Side-chain replacements in a minibinder against a glyoxalase-like protein

The binder covers a helical surface of the target, a glyoxalase-like domain-containing protein from Micromonosporaceae, where a tryptophan and several leucines and valines lie among arginines. The site extends onto a strand and an arginine-rich C-terminal tail.

Target sequence: MSARYVIHVPIVAADLPAAQRLARVVGRWLLVLPQTEPGGITVSAEDDQNVRHWVFCDGLLPGGRRCLLRTDHDGPCARRLRR

Starting binder, 94 residues: LSERVREVARMSLELIETGDVDLMMEIVRRLEGFSKGEIVQVSRALADLVLRKYSDSKLRRIARRLKRARPRSSKEAIMTLIFAMMGFQLEFEQ

The two are predicted to dock like this:
């Protein structure tokens, strides 16, 4: 049986959208690790951590897979930027 | 260059442009069977593809840095390639 934990990683970025882009790239690579659940990654300003900004749509796809496009993407859910 | 090196380099370029996680997982699986030398060859082939296809200064800077890398082990070579791919992907992420 396993307990659940969260890793907090400080980053530096020009603005919130840039931080979210970095988090999405890192999050997709974390899928190599079966212990991780990157669909739940959030970004917060360091001095406003109660406000959590999601980075993935995380919508359900056929076969139990999850959408890996950004939040509020246009078009249908997908796992790649160019369908 | 061997066919398997060229194929993984082409797959890596597609990964950079699309963020396709299923492709990413396949690339990782294939690289686990490669020697250090082969992984370096993939890195250089990918960098050459980027330098030929793109004029963007950030992409070109990452590609040149990747070509200069001198990893000392297969693990270091794979990690060097992965970090370069992350850097490339940031330029395509919306």
């Amino acid at each position: 049986m396993s307990a659940r934990y969260v890793i907090h990683v400080p980053i530096v970025a020009a603005d919130l959208p840039a931080a979210q882009r970095l988090a999405r790239v890192v999050g997709r690579w974390l899928l190599v690790l079966p212990q991780t659940e990157p669909g739940g990654i959030t970004v917060s300003a360091e001095d406003d951590q109660n406000v959590r900004h999601w980075v993935f749509c995380d919508g359900l796809l056929p076969g139990g897979r999850r959408c890996l496009l950004r939040t509020d993407h246009d078009g249908p859910c997908a796992r790649r930027l160019r369908r | 260059l061997s066919e398997r090196v060229r194929e993984v380099a082409r797959m890596s370029l597609e990964l950079i442009e699309t963020g396709d996680v299923d492709l990413m997982m396949e690339i990782v699986r294939r690289l686990e069977g490669f020697s250090k030398g082969e992984i370096v060859q993939v890195s250089r082939a990918l960098a050459d593809l980027v330098l030929r296809k793109y004029s963007d200064s950030k992409l070109r800077r990452i590609a040149r840095r990747l070509k200069r890398a001198r990893p000392r082990s297969s693990k270091e070579a794979i990690m060097t390639l992965i970090f370069a791919m992350m850097g490339f992907q940031l330029e395509f992420e919306q």

All structures and binding effects here come from computer modelling, and none has been measured. Each round modifies the baseline, meaning the best design so far, and is compared with it.

Round 1 changes binder threonine 18 to arginine, isoleucine 82 to methionine, glutamate 93 to methionine and glutamine 94 to glutamate. Thr18 contacts target Arg80 and Leu81, Ile82 rests on target Trp29, Glu93 forms salt bridges with target Arg24 and Arg28, and Gln94 only grazes the site. The combination likely disfavors complex formation and is dropped. Glu94 takes over both salt bridges as Met93 turns to target Leu81. However, the new Arg18 lies near target Arg80, which loses its bridge to binder Glu14. Charge repulsion may contribute, although no replacement is tested alone.

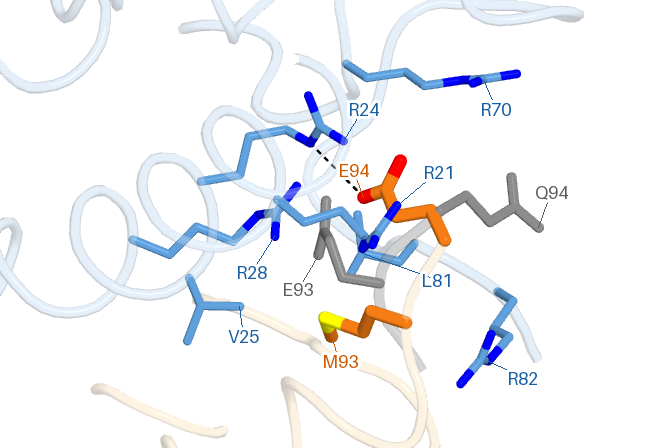
Glutamine 94 to glutamate and glutamate 93 to methionine, with old side chains gray, new ones orange and target residues, including Arg24, Arg28 and Leu81, blue. The close-ups each come from a single predicted structure, whose polar contacts are dashed; the text follows the consensus of the predictions, so the two can differ.

Round 2 changes methionine 24 to phenylalanine in binder helix 2, where the methionine lies against target Arg28 and Trp29. The replacement is predicted to be unfavorable for binding and is not kept. The new side chain cannot be placed reliably, so its contacts are unknown. A rigid ring may fit poorly in a space that accepts an aliphatic chain.

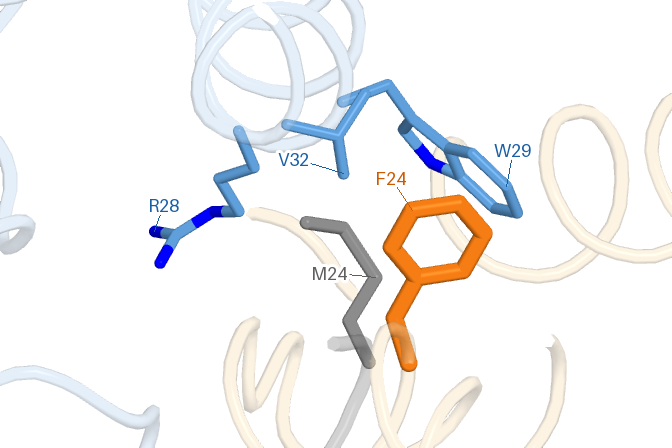
Methionine 24 to phenylalanine, with target Arg28, Trp29 and Val32.

Round 3 changes glutamine 89 to glutamate in binder helix 5. The glutamine touches target Val25 and hydrogen-bonds to Trp29. Compared with the baseline, the replacement is predicted to enhance affinity, and it is carried forward. Glu89 keeps both contacts and adds a salt bridge to target Arg28, while binder Met86 gains contact with target Val26. The likely advantage is a complementary charge added with almost no change in shape.

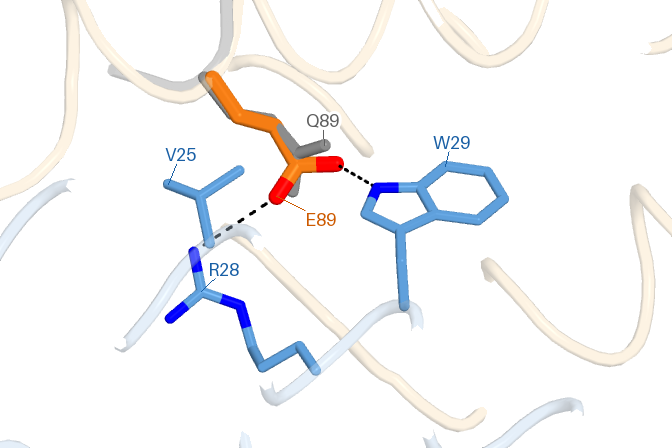
Glutamine 89 to glutamate, with target Val25, Arg28 and Trp29.

Round 4 changes glycine 19 to alanine in the loop between binder helices 1 and 2, where the glycine scarcely reaches target Arg28, Arg79 and Arg80. The change increases the binder's modelled affinity and joins Glu89 in the baseline. Ala19 sits against target Arg28 and Leu81, although binder Glu93 loses contact with target Val25. The added methyl group probably fills a small gap between the target's helix and tail.

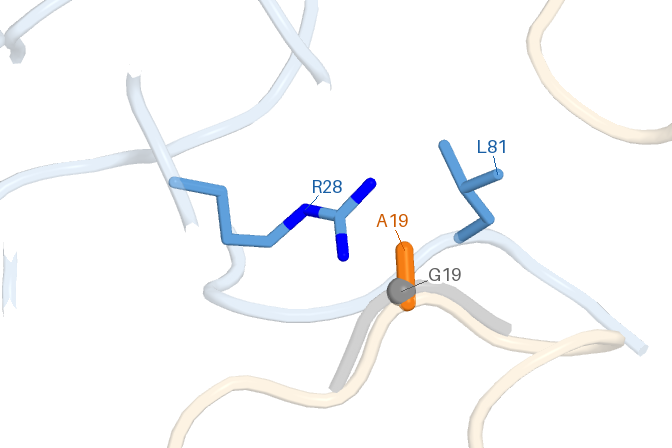
Glycine 19 to alanine, with target Arg28 and Leu81.

Round 5 changes binder leucine 15 to valine, alanine 19 to lysine, methionine 86 to glutamate and glutamate 89 to aspartate. Leu15, Met86 and Glu89 all contact target Trp29, and Ala19 and Glu89 engage target Arg28. Predicted affinity goes down sharply, and the baseline stands. No dependable arrangement emerges. Shorter side chains around the tryptophan, a carboxylate against valines and a lysine among arginines are all plausible causes that cannot be separated here.

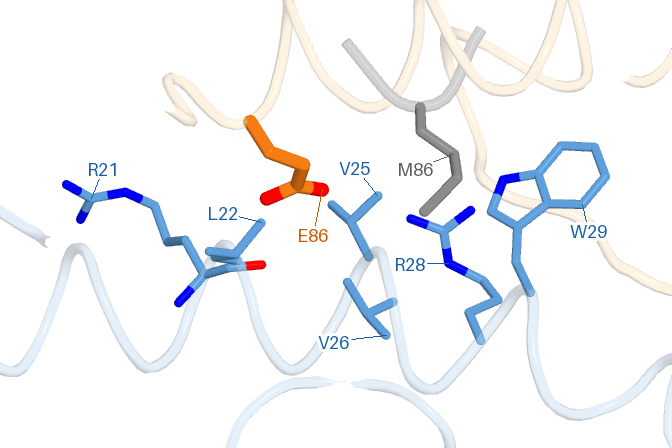
Methionine 86 to glutamate, laid onto the earlier design's pose, near target Val25, Val26 and Trp29.

Round 6 changes methionine 25 to phenylalanine in binder helix 2, at a contact with target Val32. In terms of computed binding, the variant is strongly impaired, and it is discarded. The ring reaches both Leu31 and Val32 of the target, and new salt bridges form to target Arg80 and Arg83. Yet binder Thr18 and Ala19 lose their contacts with the tail, including a backbone hydrogen bond from Thr18 to target Leu81. The extra bulk may shift the binder enough to disturb that fit.

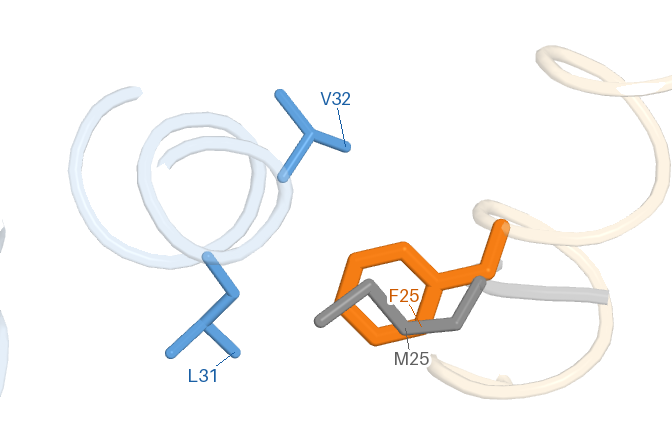
Methionine 25 to phenylalanine, with target Leu31 and Val32.

Round 7 changes binder glutamate 89 to tryptophan, at the position that engages target Val25, Arg28 and Trp29. The replacement likely disfavors complex formation to a large degree, so Glu89 stays. The variant's placement is uncertain. An indole cannot supply the salt bridge to target Arg28 and is probably too large for this site.

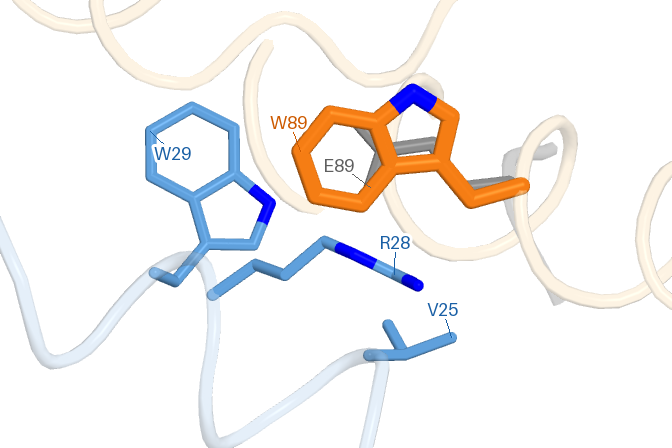
Glutamate 89 to tryptophan, with target Val25, Arg28 and Trp29.

Round 8 changes glutamate 93 to aspartate near the binder's C-terminus. The glutamate lies along target Arg21 and Arg24 and pairs its charge with Arg24 and Arg28. The replacement is predicted to be highly unfavorable for binding and is rejected. Asp93 retains only the bridge to target Arg24, and binder Thr18 no longer rests on target Arg80. With the charge conserved, the likely cause is reach, since aspartate is one methylene shorter.

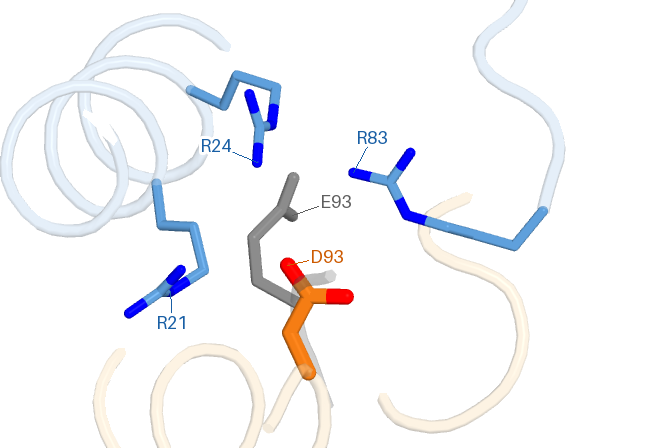
Glutamate 93 to aspartate, with the old binder laid onto the new pose, near target Arg21, Arg24 and Arg83.

Round 9 changes isoleucine 82 to tryptophan in binder helix 5, against target Trp29. Relative to the baseline, this is predicted to reduce affinity, and it is not adopted. Trp82 still meets target Trp29, and binder Met86, Leu90 and Glu93 lose packing against target Val25, Arg21 and Arg24, respectively. An added contact between binder Asp22 and target Arg79 apparently does not offset this loosening along helix 5.

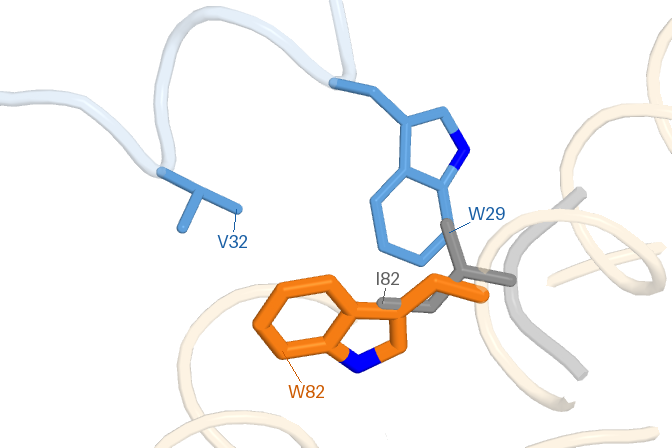
Isoleucine 82 to tryptophan, with target Trp29 and Val32.

Round 10 changes binder glutamate 17 to alanine, methionine 24 to isoleucine, phenylalanine 92 to arginine and glutamate 93 to serine. Glu17 and Phe92 are at the fringe of the interface, Met24 touches target Arg28, Trp29 and Val32, and Glu93 bridges target Arg24 and Arg28. Together the changes greatly decrease the binder's expected affinity, and the set is dropped. The contacts cannot be resolved, but removing two acids and adding an arginine probably suits this positively charged surface poorly.

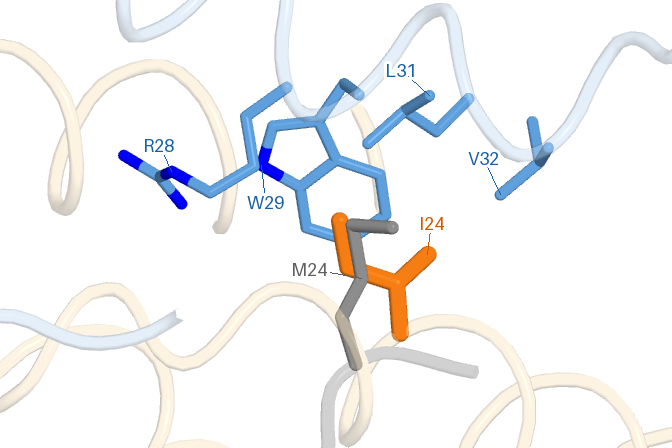
Methionine 24 to isoleucine, laid onto the earlier design's pose, near target Arg28, Trp29, Leu31 and Val32.

Round 11 changes binder isoleucine 82 to leucine, again at the contact with target Trp29. Predicted affinity falls steeply, leaving the baseline as it is. Leu82 keeps that contact, and binder Glu93 regains target Val25, but the three packing contacts lost in round 9 disappear here too. Side-chain shape may affect how helix 5 settles, although the contacts do not explain why leucine fares worse than tryptophan.

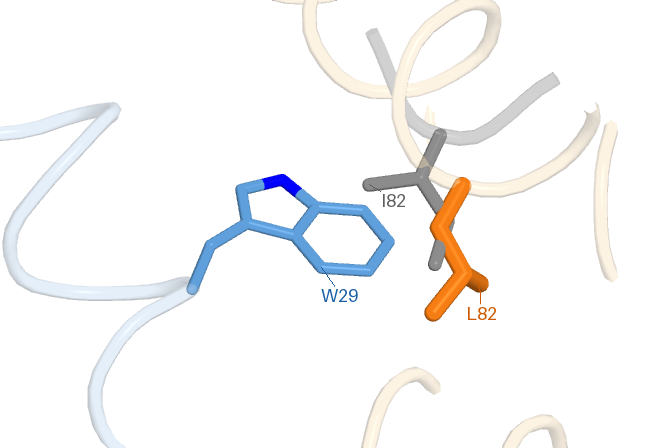
Isoleucine 82 to leucine, with target Trp29.

Round 12 changes valine 21 to leucine in binder helix 2, where the valine nestles among target Arg28, Leu31 and Leu68. Modelled binding is severely impaired, and valine is retained. Of those three partners, the leucine touches only Leu31, and binder Glu93 loses packing against target Arg24. The longer side chain appears not to fit a recess that suits compact valine.

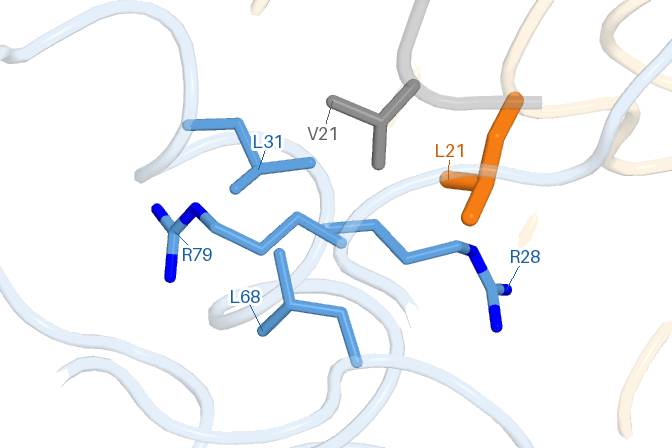
Valine 21 to leucine, with target Arg28, Leu31, Leu68 and Arg79.

Round 13 changes binder alanine 19 to aspartate, between target Arg28 and Leu81. The replacement likely disfavors complex formation by a wide margin and is set aside. Asp19 does form a salt bridge with target Arg28, but it loses Leu81. Binder Thr18 and Asp20 also stop packing against target Arg80, and the backbone hydrogen bond to the tail is lost. As in round 6, added charge pairing seems a poor exchange for close contact with the tail.

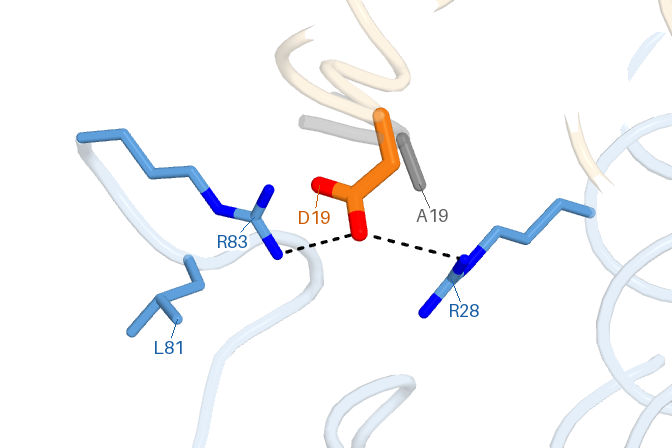
Alanine 19 to aspartate, with target Arg28, Leu81 and Arg83.

Round 14 changes binder glutamate 89 to tyrosine, at its contacts with target Val25, Arg28 and Trp29. The replacement is computed to be very unfavorable for binding, and the baseline holds. No trustworthy geometry is obtained. As with tryptophan, lost charge and aromatic bulk are the probable causes.

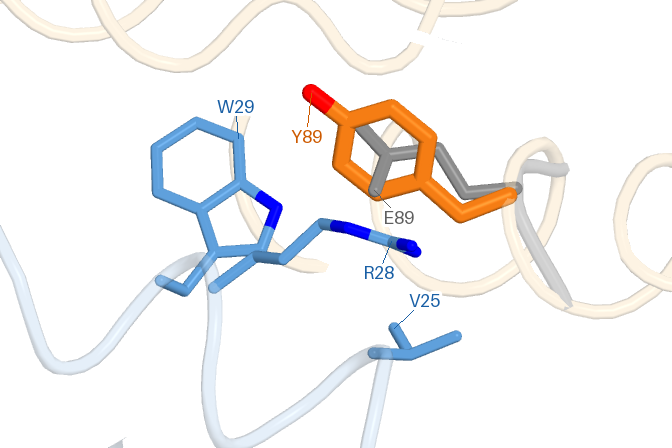
Glutamate 89 to tyrosine, with target Val25, Arg28 and Trp29.

Round 15 changes binder valine 21 to proline, methionine 25 to lysine, isoleucine 82 to phenylalanine and glutamate 89 to glutamine. Between them, the old residues contact target Val25, Arg28, Trp29, Leu31, Val32 and Leu68. The set is predicted to reduce affinity compared with the baseline and is not kept. Pro21 exchanges target Arg28 for Arg79, Lys25 lies on target Leu31 and Val32, and Phe82 stays on target Trp29. Gln89 lacks the bridge to target Arg28, while binder Asp22 loses its bridge to target Arg79 and binder Met86 leaves target Val26. Round 3 suggests that the return to glutamine accounts for some of the loss.

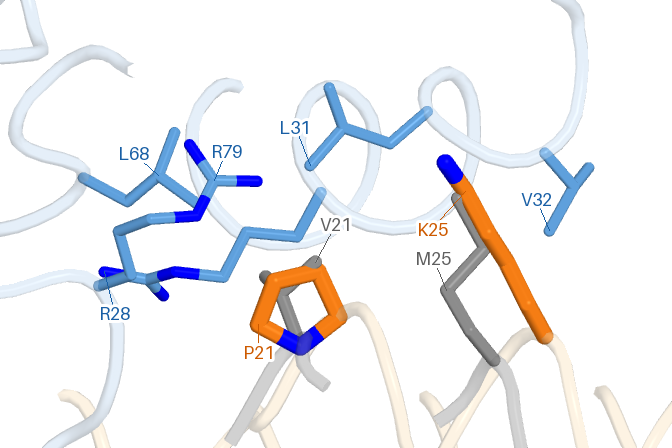
Valine 21 to proline and methionine 25 to lysine, with target Arg28, Leu31, Val32, Leu68 and Arg79.

Round 16 changes phenylalanine 92 to methionine in binder helix 5, where the ring only brushes target Leu81. The change decreases the binder's predicted affinity, so Phe92 remains. Met92 makes no consistent contact with the target, and neighboring Glu93 loses packing against target Arg24. The effect may be indirect, with the ring helping to position the end of the helix.

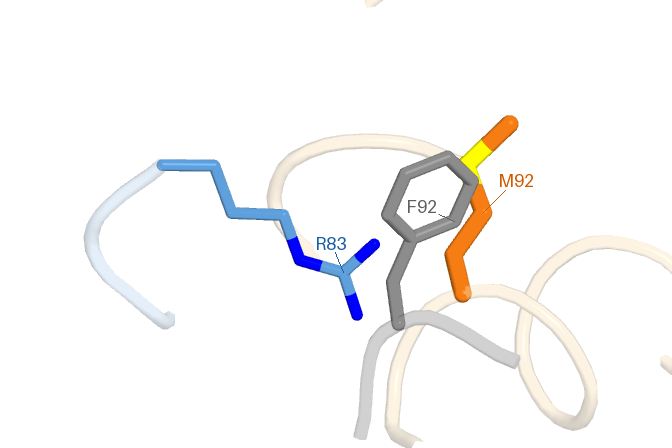
Phenylalanine 92 to methionine, with target Arg83.

Round 17 changes binder methionine 24 to isoleucine, isoleucine 82 to arginine, glycine 87 to glutamate and leucine 90 to phenylalanine. Met24 and Ile82 both touch target Trp29, Gly87 has no lasting contact, and Leu90 lies on target Arg21, Leu22 and Val25. Predicted affinity goes up, and all four replacements enter the baseline. Phe90 covers target Ala18, Arg21 and Leu22 and makes a backbone hydrogen bond to Arg21. Ile24 keeps target Arg28 and Trp29, and binder Arg82 also rests on that tryptophan. Glu87 remains without a target partner, and binder Asp22 loses its bridge to target Arg79. Aromatic packing at position 90 or a cation–π interaction at position 82 could contribute, but no single replacement can be credited.

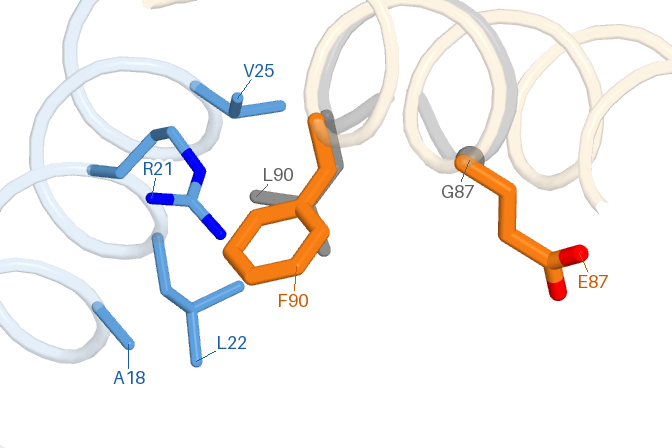
Leucine 90 to phenylalanine and glycine 87 to glutamate, with target Ala18, Arg21, Leu22 and Val25.

The best design overall is that of round 17, which carries Ala19, Ile24, Arg82, Glu87, Glu89 and Phe90. It is predicted to bind far better than the starting design, and its interface is modelled with confidence.

Final binder: LSERVREVARMSLELIETADVDLIMEIVRRLEGFSKGEIVQVSRALADLVLRKYSDSKLRRIARRLKRARPRSSKEAIMTLRFAMMEFEFEFEQ

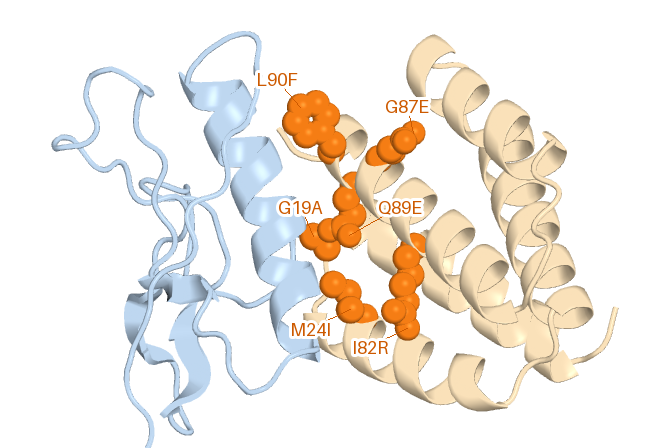
The whole final complex, with the target pale blue, the binder pale orange and side chains that differ from the start as orange spheres.

The predictions favor a binder that surrounds target Trp29 and its hydrophobic neighbors with closely fitted side chains. Binder Leu15, Met85, Met86 and an aliphatic residue at position 24 enclose the tryptophan, while compact Val21 and flexible Met25 cover target Leu31 and Val32. Position 90 takes a large hydrophobic residue. Position 82 prefers isoleucine to leucine or tryptophan, and arginine there, like Ile24 and Phe90, is supported only in combination.

Around this core, the predictions favor acids that reach the target's arginines. Binder Glu89 pairs with target Arg28 and binder Glu93 with target Arg24 and Arg28, while binder Glu14, Asp20 and Asp22 engage target Arg80 and Arg65. Binder Thr18 and a small nonpolar residue at position 19 hold the target's tail. The replacements to avoid are aromatic rings at binder positions 24, 25 and 89, leucine at 21, a shorter acid at 93, methionine at 92, and aspartate at 19, where a new salt bridge comes at the expense of contact with the tail.